# Minibinder design against L-threonylcarbamoyladenylate synthase

The target is L-threonylcarbamoyladenylate synthase from a Dehalococcoidia bacterium, and the sequence used may cover just one domain. The site combines helical surfaces with neighbouring loops, mixing aromatic and charged side chains.

Target sequence: MPATSSSVPVQETLGSQADEAVRILRNGGVAAIPTDTVYGLAAAYDDEKALDRVFHIKSRPSGLAVPLLLDDARSIERYVPDVPESFWALAKTFWPGPLTIVLRKSSLVSDKLTAGRDTVGLRVPDHWLPRYISKSLDKAITGTSANLSGSPSLTTAVAVKEQLGGAVDLVIDGGDTNGTTASTVVDLSGDTLTILREGSITLDDIEKAIRQDSS

Starting binder, 72 residues: MSDDSDISSETARAVEEIFREMAERNGADIDDESQKRIARFFADLMGPGASLKRLRRDLRQFEKFLKIAQAQ

This is the structural model for those sequences.
């Protein structure tokens, strides 16, 4: 028995942690949070200092692009000036969910975040917490996986705390994530639809969704 | 008088009650303001195009977080 778990009455409720994450990110901090796929490393999309920390934590060259998480598909129009019709078909079918869609970005999205590309990957995760944080900030948040570069994506808070706990301002324990792999990445920025990363949503699934909506 | 007396306000209040019951069921201590903000987020998901299945999934995930937080 923890004879002195005279545990300071810590306000460890999830609601309190969710709002703490919002405060941390609003002040340029970085948090590790659960998503519908894997644990993600979250910062406000437009905070240059926070982005530098994300790149440092990942132990990667600064040229690595970072995807954004949105609260809702309708938020896309802030970040993407020319939304193709096919986007709405995919969002209707797969969002919230494990599909990252790459589109041409607006000037609001820093070239640093996109590794100098004129495109950005976006996703509405099928998990309330990242959506809540993004909505509360009124800003997209980063959605790169919460792990060191070259290491497997992590699905438990224990593993995230062990690997990154000293490097982030907060790790939110939401239990094990339901997914085991990162999202599928599809590129819609050009004339040809291209799968950039395989995931649970297949090219067939994507093509079917576009055909059904166009009819 | 709140401009939130429309249907959206009634939905938010109903969701707040669900969250309060959930917190009581789990012995969790959620401050009122956090609960209201989270409940309003969930209520906003009940708008056009809402999915009851997704809402139920989100509510179960929120309850799981409450249980984990309480266990710590």
């Amino acid at each position: 028995m923890p004879a002195t778990s005279s545990s300071v009455p810590v306000q460890e409720t999830l609601g309190s942690q969710a709002d703490e994450a919002v405060r941390i990110l609003r002040n340029g901090g970085v948090a590790a949070i659960p998503t519908d796929t894997v644990y993600g490393l979250a910062a406000a999309y437009d905070d240059e200092k926070a982005l530098d920390r994300v790149f440092h934590i990942k132990s990667r060259p600064s040229g690595l692009a970072v995807p954004l998480l949105l609260d809702d598909a309708r938020s896309i129009e802030r970040y993407v000036p020319d939304v193709p019709e096919s986007f709405w078909a995919l969002a209707k079918t797969f969002w919230p969910g494990p599909l990252t869609i790459v589109l041409r970005k607006s000037s609001l999205v820093s070239d640093k975040l996109t590794a100098g590309r004129d495109t950005v990957g976006l996703r509405v995760p099928d998990h309330w917490l990242p959506r809540y944080i993004s909505k509360s900030l009124d800003k997209a948040i980063t959605g790169t996986s919460a792990n060191l570069s070259g290491s497997p994506s992590l699905t438990t808070a224990v593993a995230v705390k062990e690997q990154l706990g000293g490097a982030v301002d907060l790790v939110i324990d939401g239990g094990d994530t339901n997914g085991t792999t990162a999202s599928t990445v599809v590129d819609l920025s050009g004339d040809t639809l291209t799968i950039l990363r395989e995931g649970s949503i297949t090219l067939d699934d994507i093509e079917k969704a576009i055909r059904q909506d166009s009819s | 008088m709140s401009d939130d007396s429309d249907i959206s306000s009634e939905t938010a209040r109903a969701v707040e009650e669900i969250f309060r019951e959930m917190a009581e069921r789990n012995g969790a201590d959620i401050d009122d303001e956090s609960q209201k903000r989270i409940a309003r987020f969930f209520a906003d998901l009940m708008g056009p195009g809402a999915s009851l299945k997704r809402l139920r999934r989100d509510l179960r995930q929120f309850e799981k977080f409450l249980k984990i937080a309480q266990a710590q």

The binder meets the site mainly through its second and third helices. Helix 2 lies against target Gly15, Asp19 and the stretch from Trp128 to Lys135. Helix 3 runs from target Pro96 past Asp126 and Trp128 to the loop spanning Asp173 to Asp176.

All structures and changes in binding described here are computed, not measured. Each trial mutates the baseline, meaning the best design so far, and is compared with it. Mutations always refer to the binder.

## Helix 3 and the central contacts

Trial 1 makes Gln70→Ala, and the design is predicted to bind much more tightly. Neither residue at this helix 3 position keeps a steady contact with the target. Elsewhere, binder Ser34 gains a hydrogen bond to the backbone of target Gly15, binder Leu45 settles against target Arg131, and binder Phe41 loses touch with target Trp128. Alanine favours helices and may act through the binder's own shape, but the contacts do not explain so large a gain. Ala70 enters the baseline.

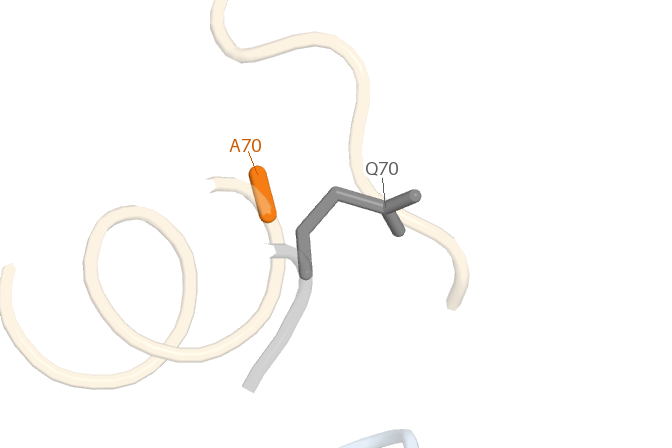
Gln70→Ala, with no target residue near enough to draw; close-ups show the old side chain in gray, the new one in orange and target residues in blue. Throughout, dashed lines are the polar contacts of just the one model drawn; the description keeps to bonds found in a majority of the models.

Trial 2 combines Ile38→Pro with Phe65→Gln, and the modelled interface deteriorates sharply. In the baseline, binder Ile38 rests on target Trp128 and Tyr132, while binder Phe65 nestles among target Leu14, Pro34, His127, Trp128, Leu129 and Gly174. The variant cannot be placed reliably on the target. Proline probably disrupts helix 2, and glutamine is a polar substitute for a well-packed ring, so either could be responsible.

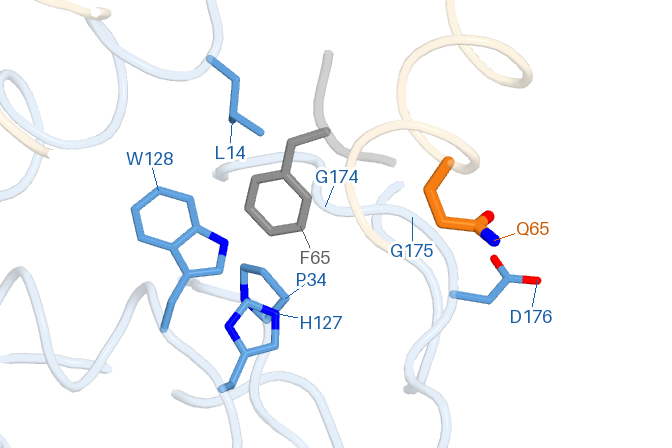
Phe65→Gln, with the variant laid onto the earlier design's pose, near target Leu14, Pro34, His127, Trp128 and Gly174.

Trial 3, Ser34→Lys with Phe41→Leu, is expected to give a much weaker binder. Binder Ser34 sits against target Gly15 and hydrogen-bonds to its backbone and to target Asp19. Binder Phe41 lies across target Arg131, Tyr132 and Lys135. The variant's position is too uncertain to read new contacts from it. Lysine may be too long for the close approach to glycine, and leucine may cover less surface than the ring.

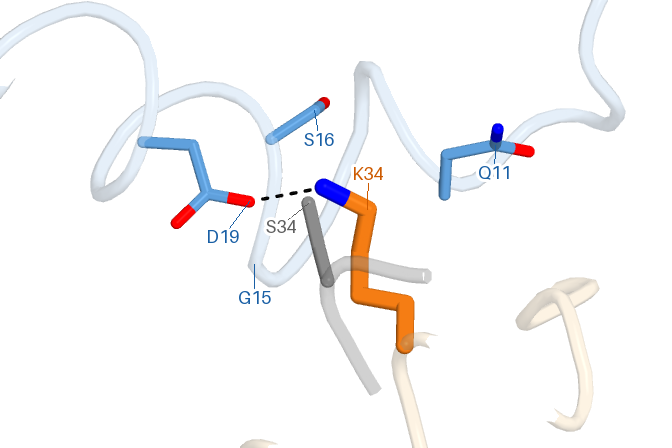
Ser34→Lys beside target Gln11, Gly15, Ser16 and Asp19.

## The edges of the site

With Ile68→Asn, trial 4 is predicted to bind more weakly. The isoleucine, on helix 3, packs against target Asp173 and Gly174, whereas asparagine makes a hydrogen bond to the Gly174 backbone. That bond apparently does not repay the lost nonpolar packing, perhaps because both partners must give up water to form it.

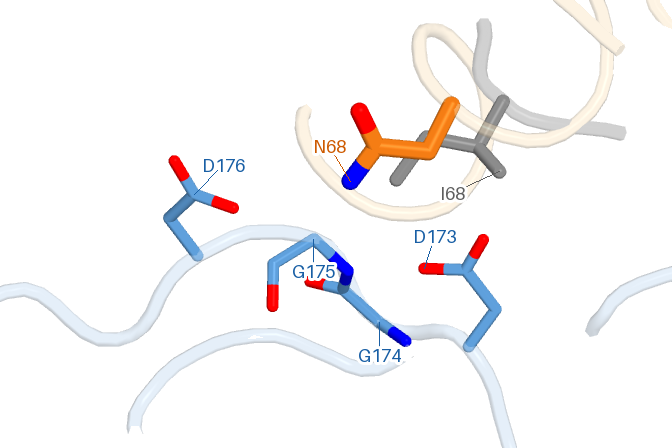
Ile68→Asn next to target residues Asp173 to Asp176.

Trial 5 introduces Asp31→Asn in the loop before helix 2, and the modelled interface deteriorates. The aspartate only grazes target Thr13 and Ser16, and the asparagine holds no lasting contact. So small a change in contacts leaves the result unexplained.

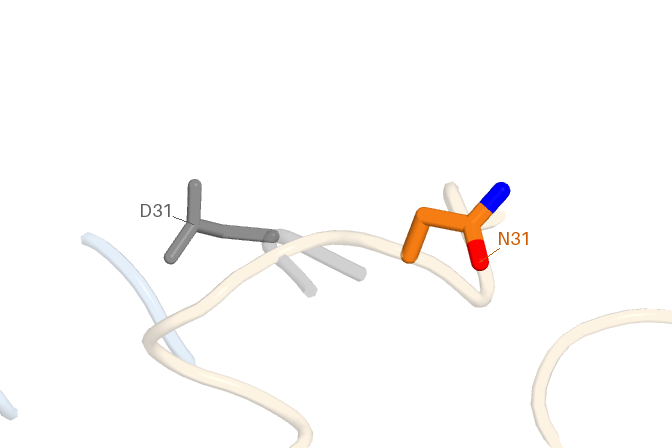
Asp31→Asn, with the old binder laid onto the new pose and no target residue close enough to show.

Trial 6 pairs Asp29→Tyr with Ile68→Lys and is expected to yield a weaker binder. In the binder's loop, Tyr29 packs against target Thr13, which the aspartate only brushed. Binder Lys68 forms a salt bridge with target Asp173 and shifts its other contact from Gly174 to Gly175, while binder Leu45 leaves target Arg131. The new contacts look attractive but bring no net benefit, and the loss cannot be assigned to either mutation.

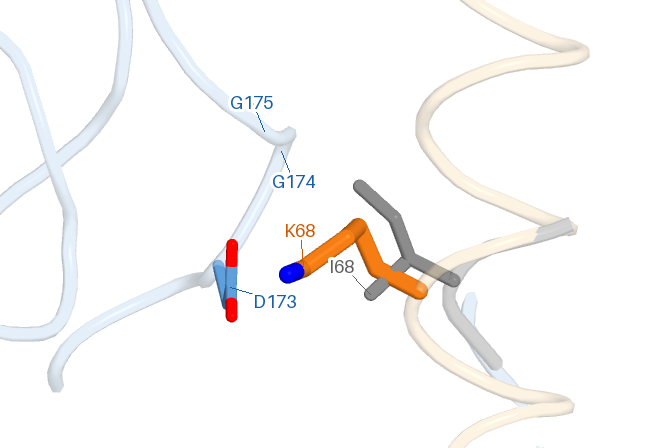
Ile68→Lys alongside target Asp173, Gly174 and Gly175.

## The aromatic face of helix 2 and the binder's loops

Trial 7 makes Phe42→Tyr, and predicted binding becomes far weaker. Both rings contact target Trp128, but other contacts disappear: binder Ile38 with target Trp128, binder Phe65 with target Leu129, and the hydrogen bond from binder Ser34 to target Gly15. The only chemical difference is a hydroxyl group, which suggests that this snug, nonpolar spot cannot take it without shifting the binder.

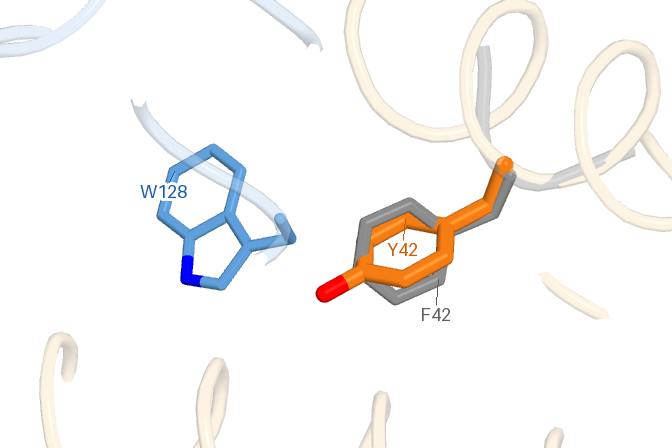
Phe42→Tyr against target Trp128.

In trial 8, Phe41→Leu comes with Gln72→Tyr, and the modelled interface deteriorates severely. No dependable binding arrangement emerges. In the baseline, binder Gln72 hardly reaches target Asp173, whereas binder Phe41 spans target Arg131, Tyr132 and Lys135. Leu41 is shared with trial 3 and is the likelier cause, although it is never tested alone.

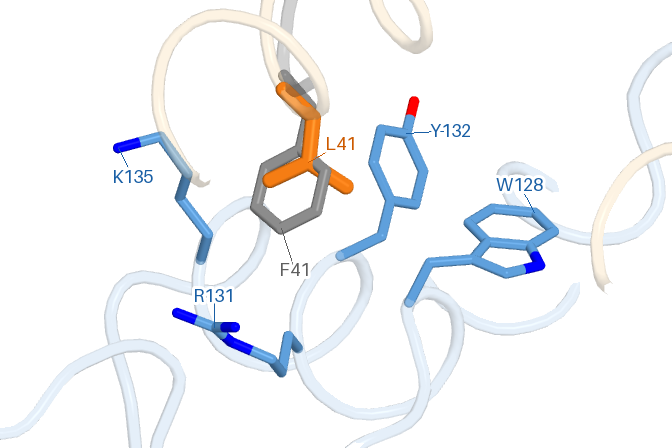
Phe41→Leu among target Trp128, Arg131, Tyr132 and Lys135.

Trial 9 changes the binder's terminal residue, Gln72→Phe, and is predicted to bind more weakly. Both side chains merely skim target Asp173. The ring may be left exposed with nothing to pack into, though the contacts show no clear cause.

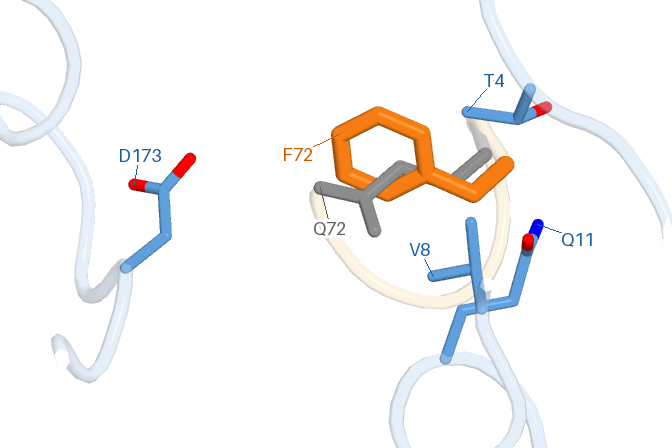
Gln72→Phe with target Thr4, Val8, Gln11 and Asp173.

Asp31→Thr, in trial 10, leaves predicted binding essentially unchanged. Threonine gives up the faint contacts with target Thr13 and Ser16. The binder also loses the Ser34 hydrogen bond to target Gly15, Leu45 packing on target Arg131 and Phe65 packing on target Leu129. These contacts can evidently lapse without much net effect. The baseline keeps Asp31.

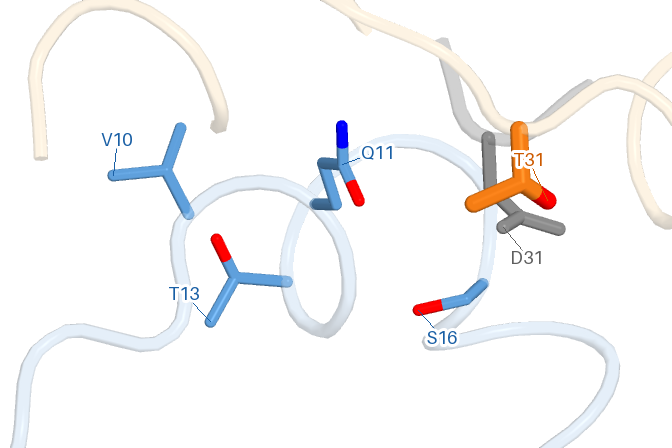
Asp31→Thr near target Val10, Gln11, Thr13 and Ser16.

## Helix 3 along the target's acidic loops

Trial 11 joins Asp58→Glu to Ile68→Thr, and the result is expected to be a weaker binder. Binder Glu58 reaches far enough for a salt bridge with target Arg131 and a hydrogen bond to the backbone of target Trp128. Like the aspartate, however, it remains near the negative charge of target Asp126. Binder Thr68 scarcely meets target Gly174 and Gly175, and binder Phe65 loses target Leu129. The reduced packing plausibly outweighs the polar gains.

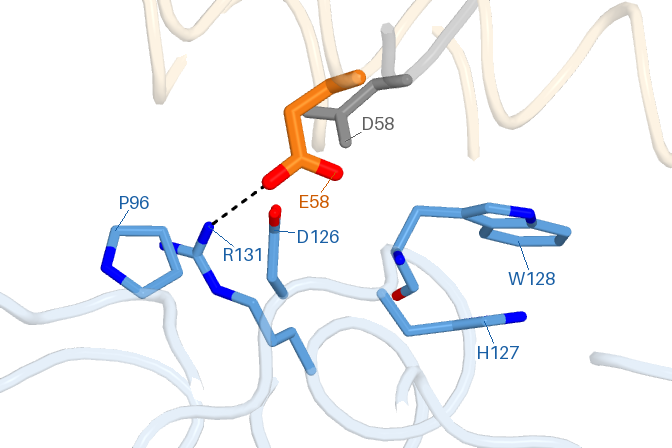
Asp58→Glu with target Pro96, Asp126, His127, Trp128 and Arg131.

Trial 12 makes Asp31→Glu and Arg54→Gln, and the modelled interface improves. Binder Gln54 keeps the arginine's contact with target Pro96 and adds a hydrogen bond to target Asp126, while binder Glu31 has no stable partner. Target Arg131 gains a salt bridge with binder Asp58 and loses contact with binder Leu45. The contacts point toward position 54, but the two effects are not separated. Both mutations join Ala70 in the baseline.

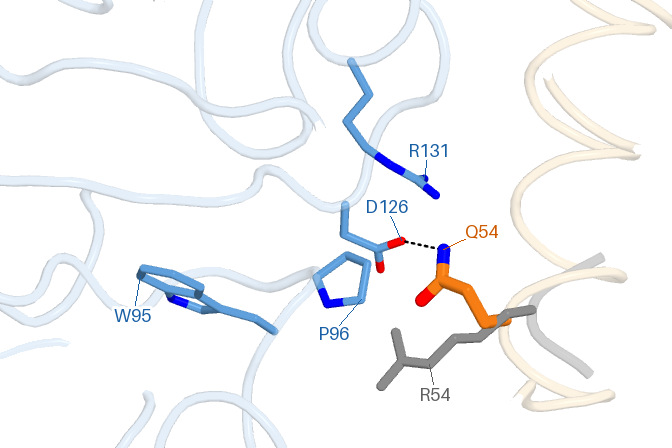
Arg54→Gln beside target Trp95, Pro96, Asp126 and Arg131.

Trial 13, Ile68→Arg, is predicted to bind more weakly. Like lysine earlier, arginine forms a salt bridge with target Asp173 and touches Gly175 in place of Gly174. Taken with the asparagine and threonine variants, this suggests that compact nonpolar packing suits this target loop better than polar or charged pairing does.

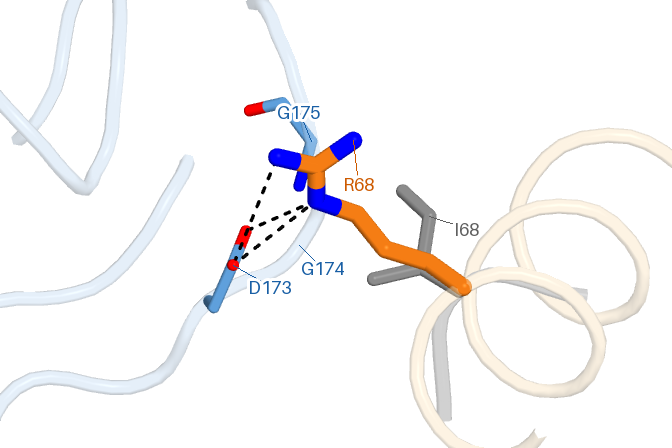
Ile68→Arg next to target Asp173, Gly174 and Gly175.

## Around target Trp128 and Gly15

Trial 14 combines Ile38→Phe and Phe42→Trp, giving what is expected to be a far weaker binder. Binder Phe38 retains target Trp128 and Tyr132 and also reaches Gly15 and Ala18, while binder Trp42 stays on target Trp128. However, binder Ser34 no longer packs against target Gly15, and binder Asp58 loses its salt bridge to target Arg131. The bulkier pair probably overfills the interface.

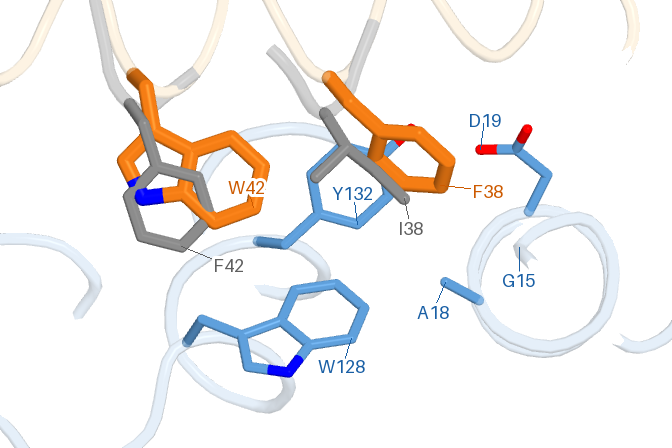
Ile38→Phe and Phe42→Trp facing target Gly15, Ala18, Asp19, Trp128 and Tyr132.

Trial 15 combines Gly27→Ala and Asp58→Met, and the design is predicted to bind more tightly. Binder Met58 gives up the salt bridge to target Arg131, but it removes a negative charge beside target Asp126 and packs against target Trp128. Binder Leu45 also returns to target Arg131. Exchanging repulsion for nonpolar contact is a plausible reason, though binder Ala27, which has no persistent target contact, could help by stiffening its loop. Both mutations are carried forward.

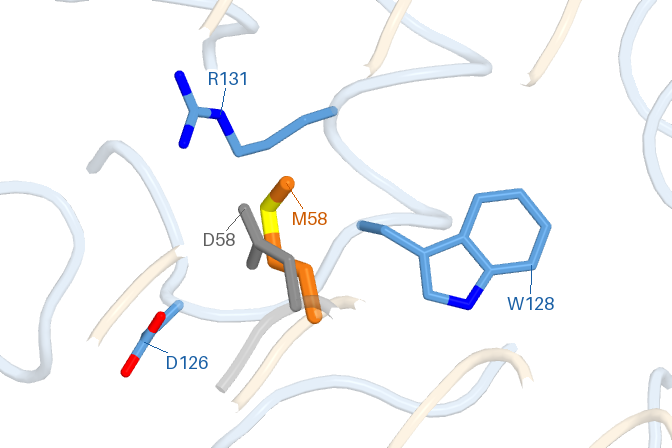
Asp58→Met among target Asp126, Trp128 and Arg131.

With Glu31→Trp and Ser34→Asn in trial 16, the modelled interface deteriorates greatly. Binder Asn34 loses serine's hydrogen bonds to target Gly15 and Asp19 and only brushes Leu14. Binder Trp31 swaps glancing contacts with target Thr13 and Ser16 for one with Gln11. Binder Arg37 now hydrogen-bonds to target Tyr132 instead of packing on it, binder Met58 reaches target His127, and binder Phe65 loses target Leu14. As in trial 3, a larger residue at position 34 may pry this end away, although the accompanying mutation could contribute.

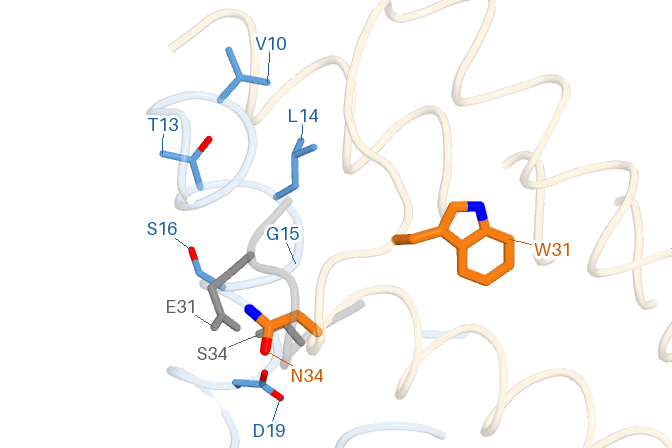
Ser34→Asn and Glu31→Trp near target Thr13, Leu14, Gly15, Ser16 and Asp19.

## The whole interface

The best design is that of trial 15, carrying Gly27→Ala, Asp31→Glu, Arg54→Gln, Asp58→Met and Gln70→Ala. It is predicted to bind much more tightly than the starting binder, and its interface is modelled with confidence.

Final sequence: MSDDSDISSETARAVEEIFREMAERNAADIEDESQKRIARFFADLMGPGASLKQLRRMLRQFEKFLKIAAAQ

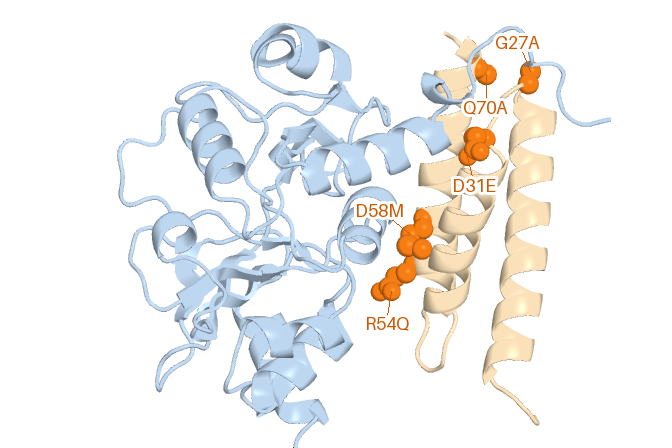
The final complex, with the target in pale blue, the binder in pale orange and side chains that differ from the start as orange spheres.

The predictions favour a closely fitted nonpolar core around target Trp128, formed by binder Ile38, Phe42, Met58, Phe62 and Phe65, with Phe41 and Leu45 covering the adjoining target helix. Polar contacts frame this core. On helix 2, small Ser34 fits against target Gly15 and joins Arg37 in engaging target Asp19. On helix 3, Arg57 pairs with target Asp126, while Gln61 and Lys64 hydrogen-bond to the target backbone.

The favoured design also has nonpolar Ile68 against target Asp173 and Gly174, alanine at binder position 70, and neutral residues at 54 and 58, though those neutral residues are tested only alongside other mutations. The predictions argue against a hydroxyl on binder Phe42, polar or charged replacements for Ile68, and an aromatic terminal residue. With less certainty, since the evidence comes from paired mutations, they also discourage enlarging Ser34, shrinking Phe41, and putting proline, a polar side chain or bulkier rings into the core.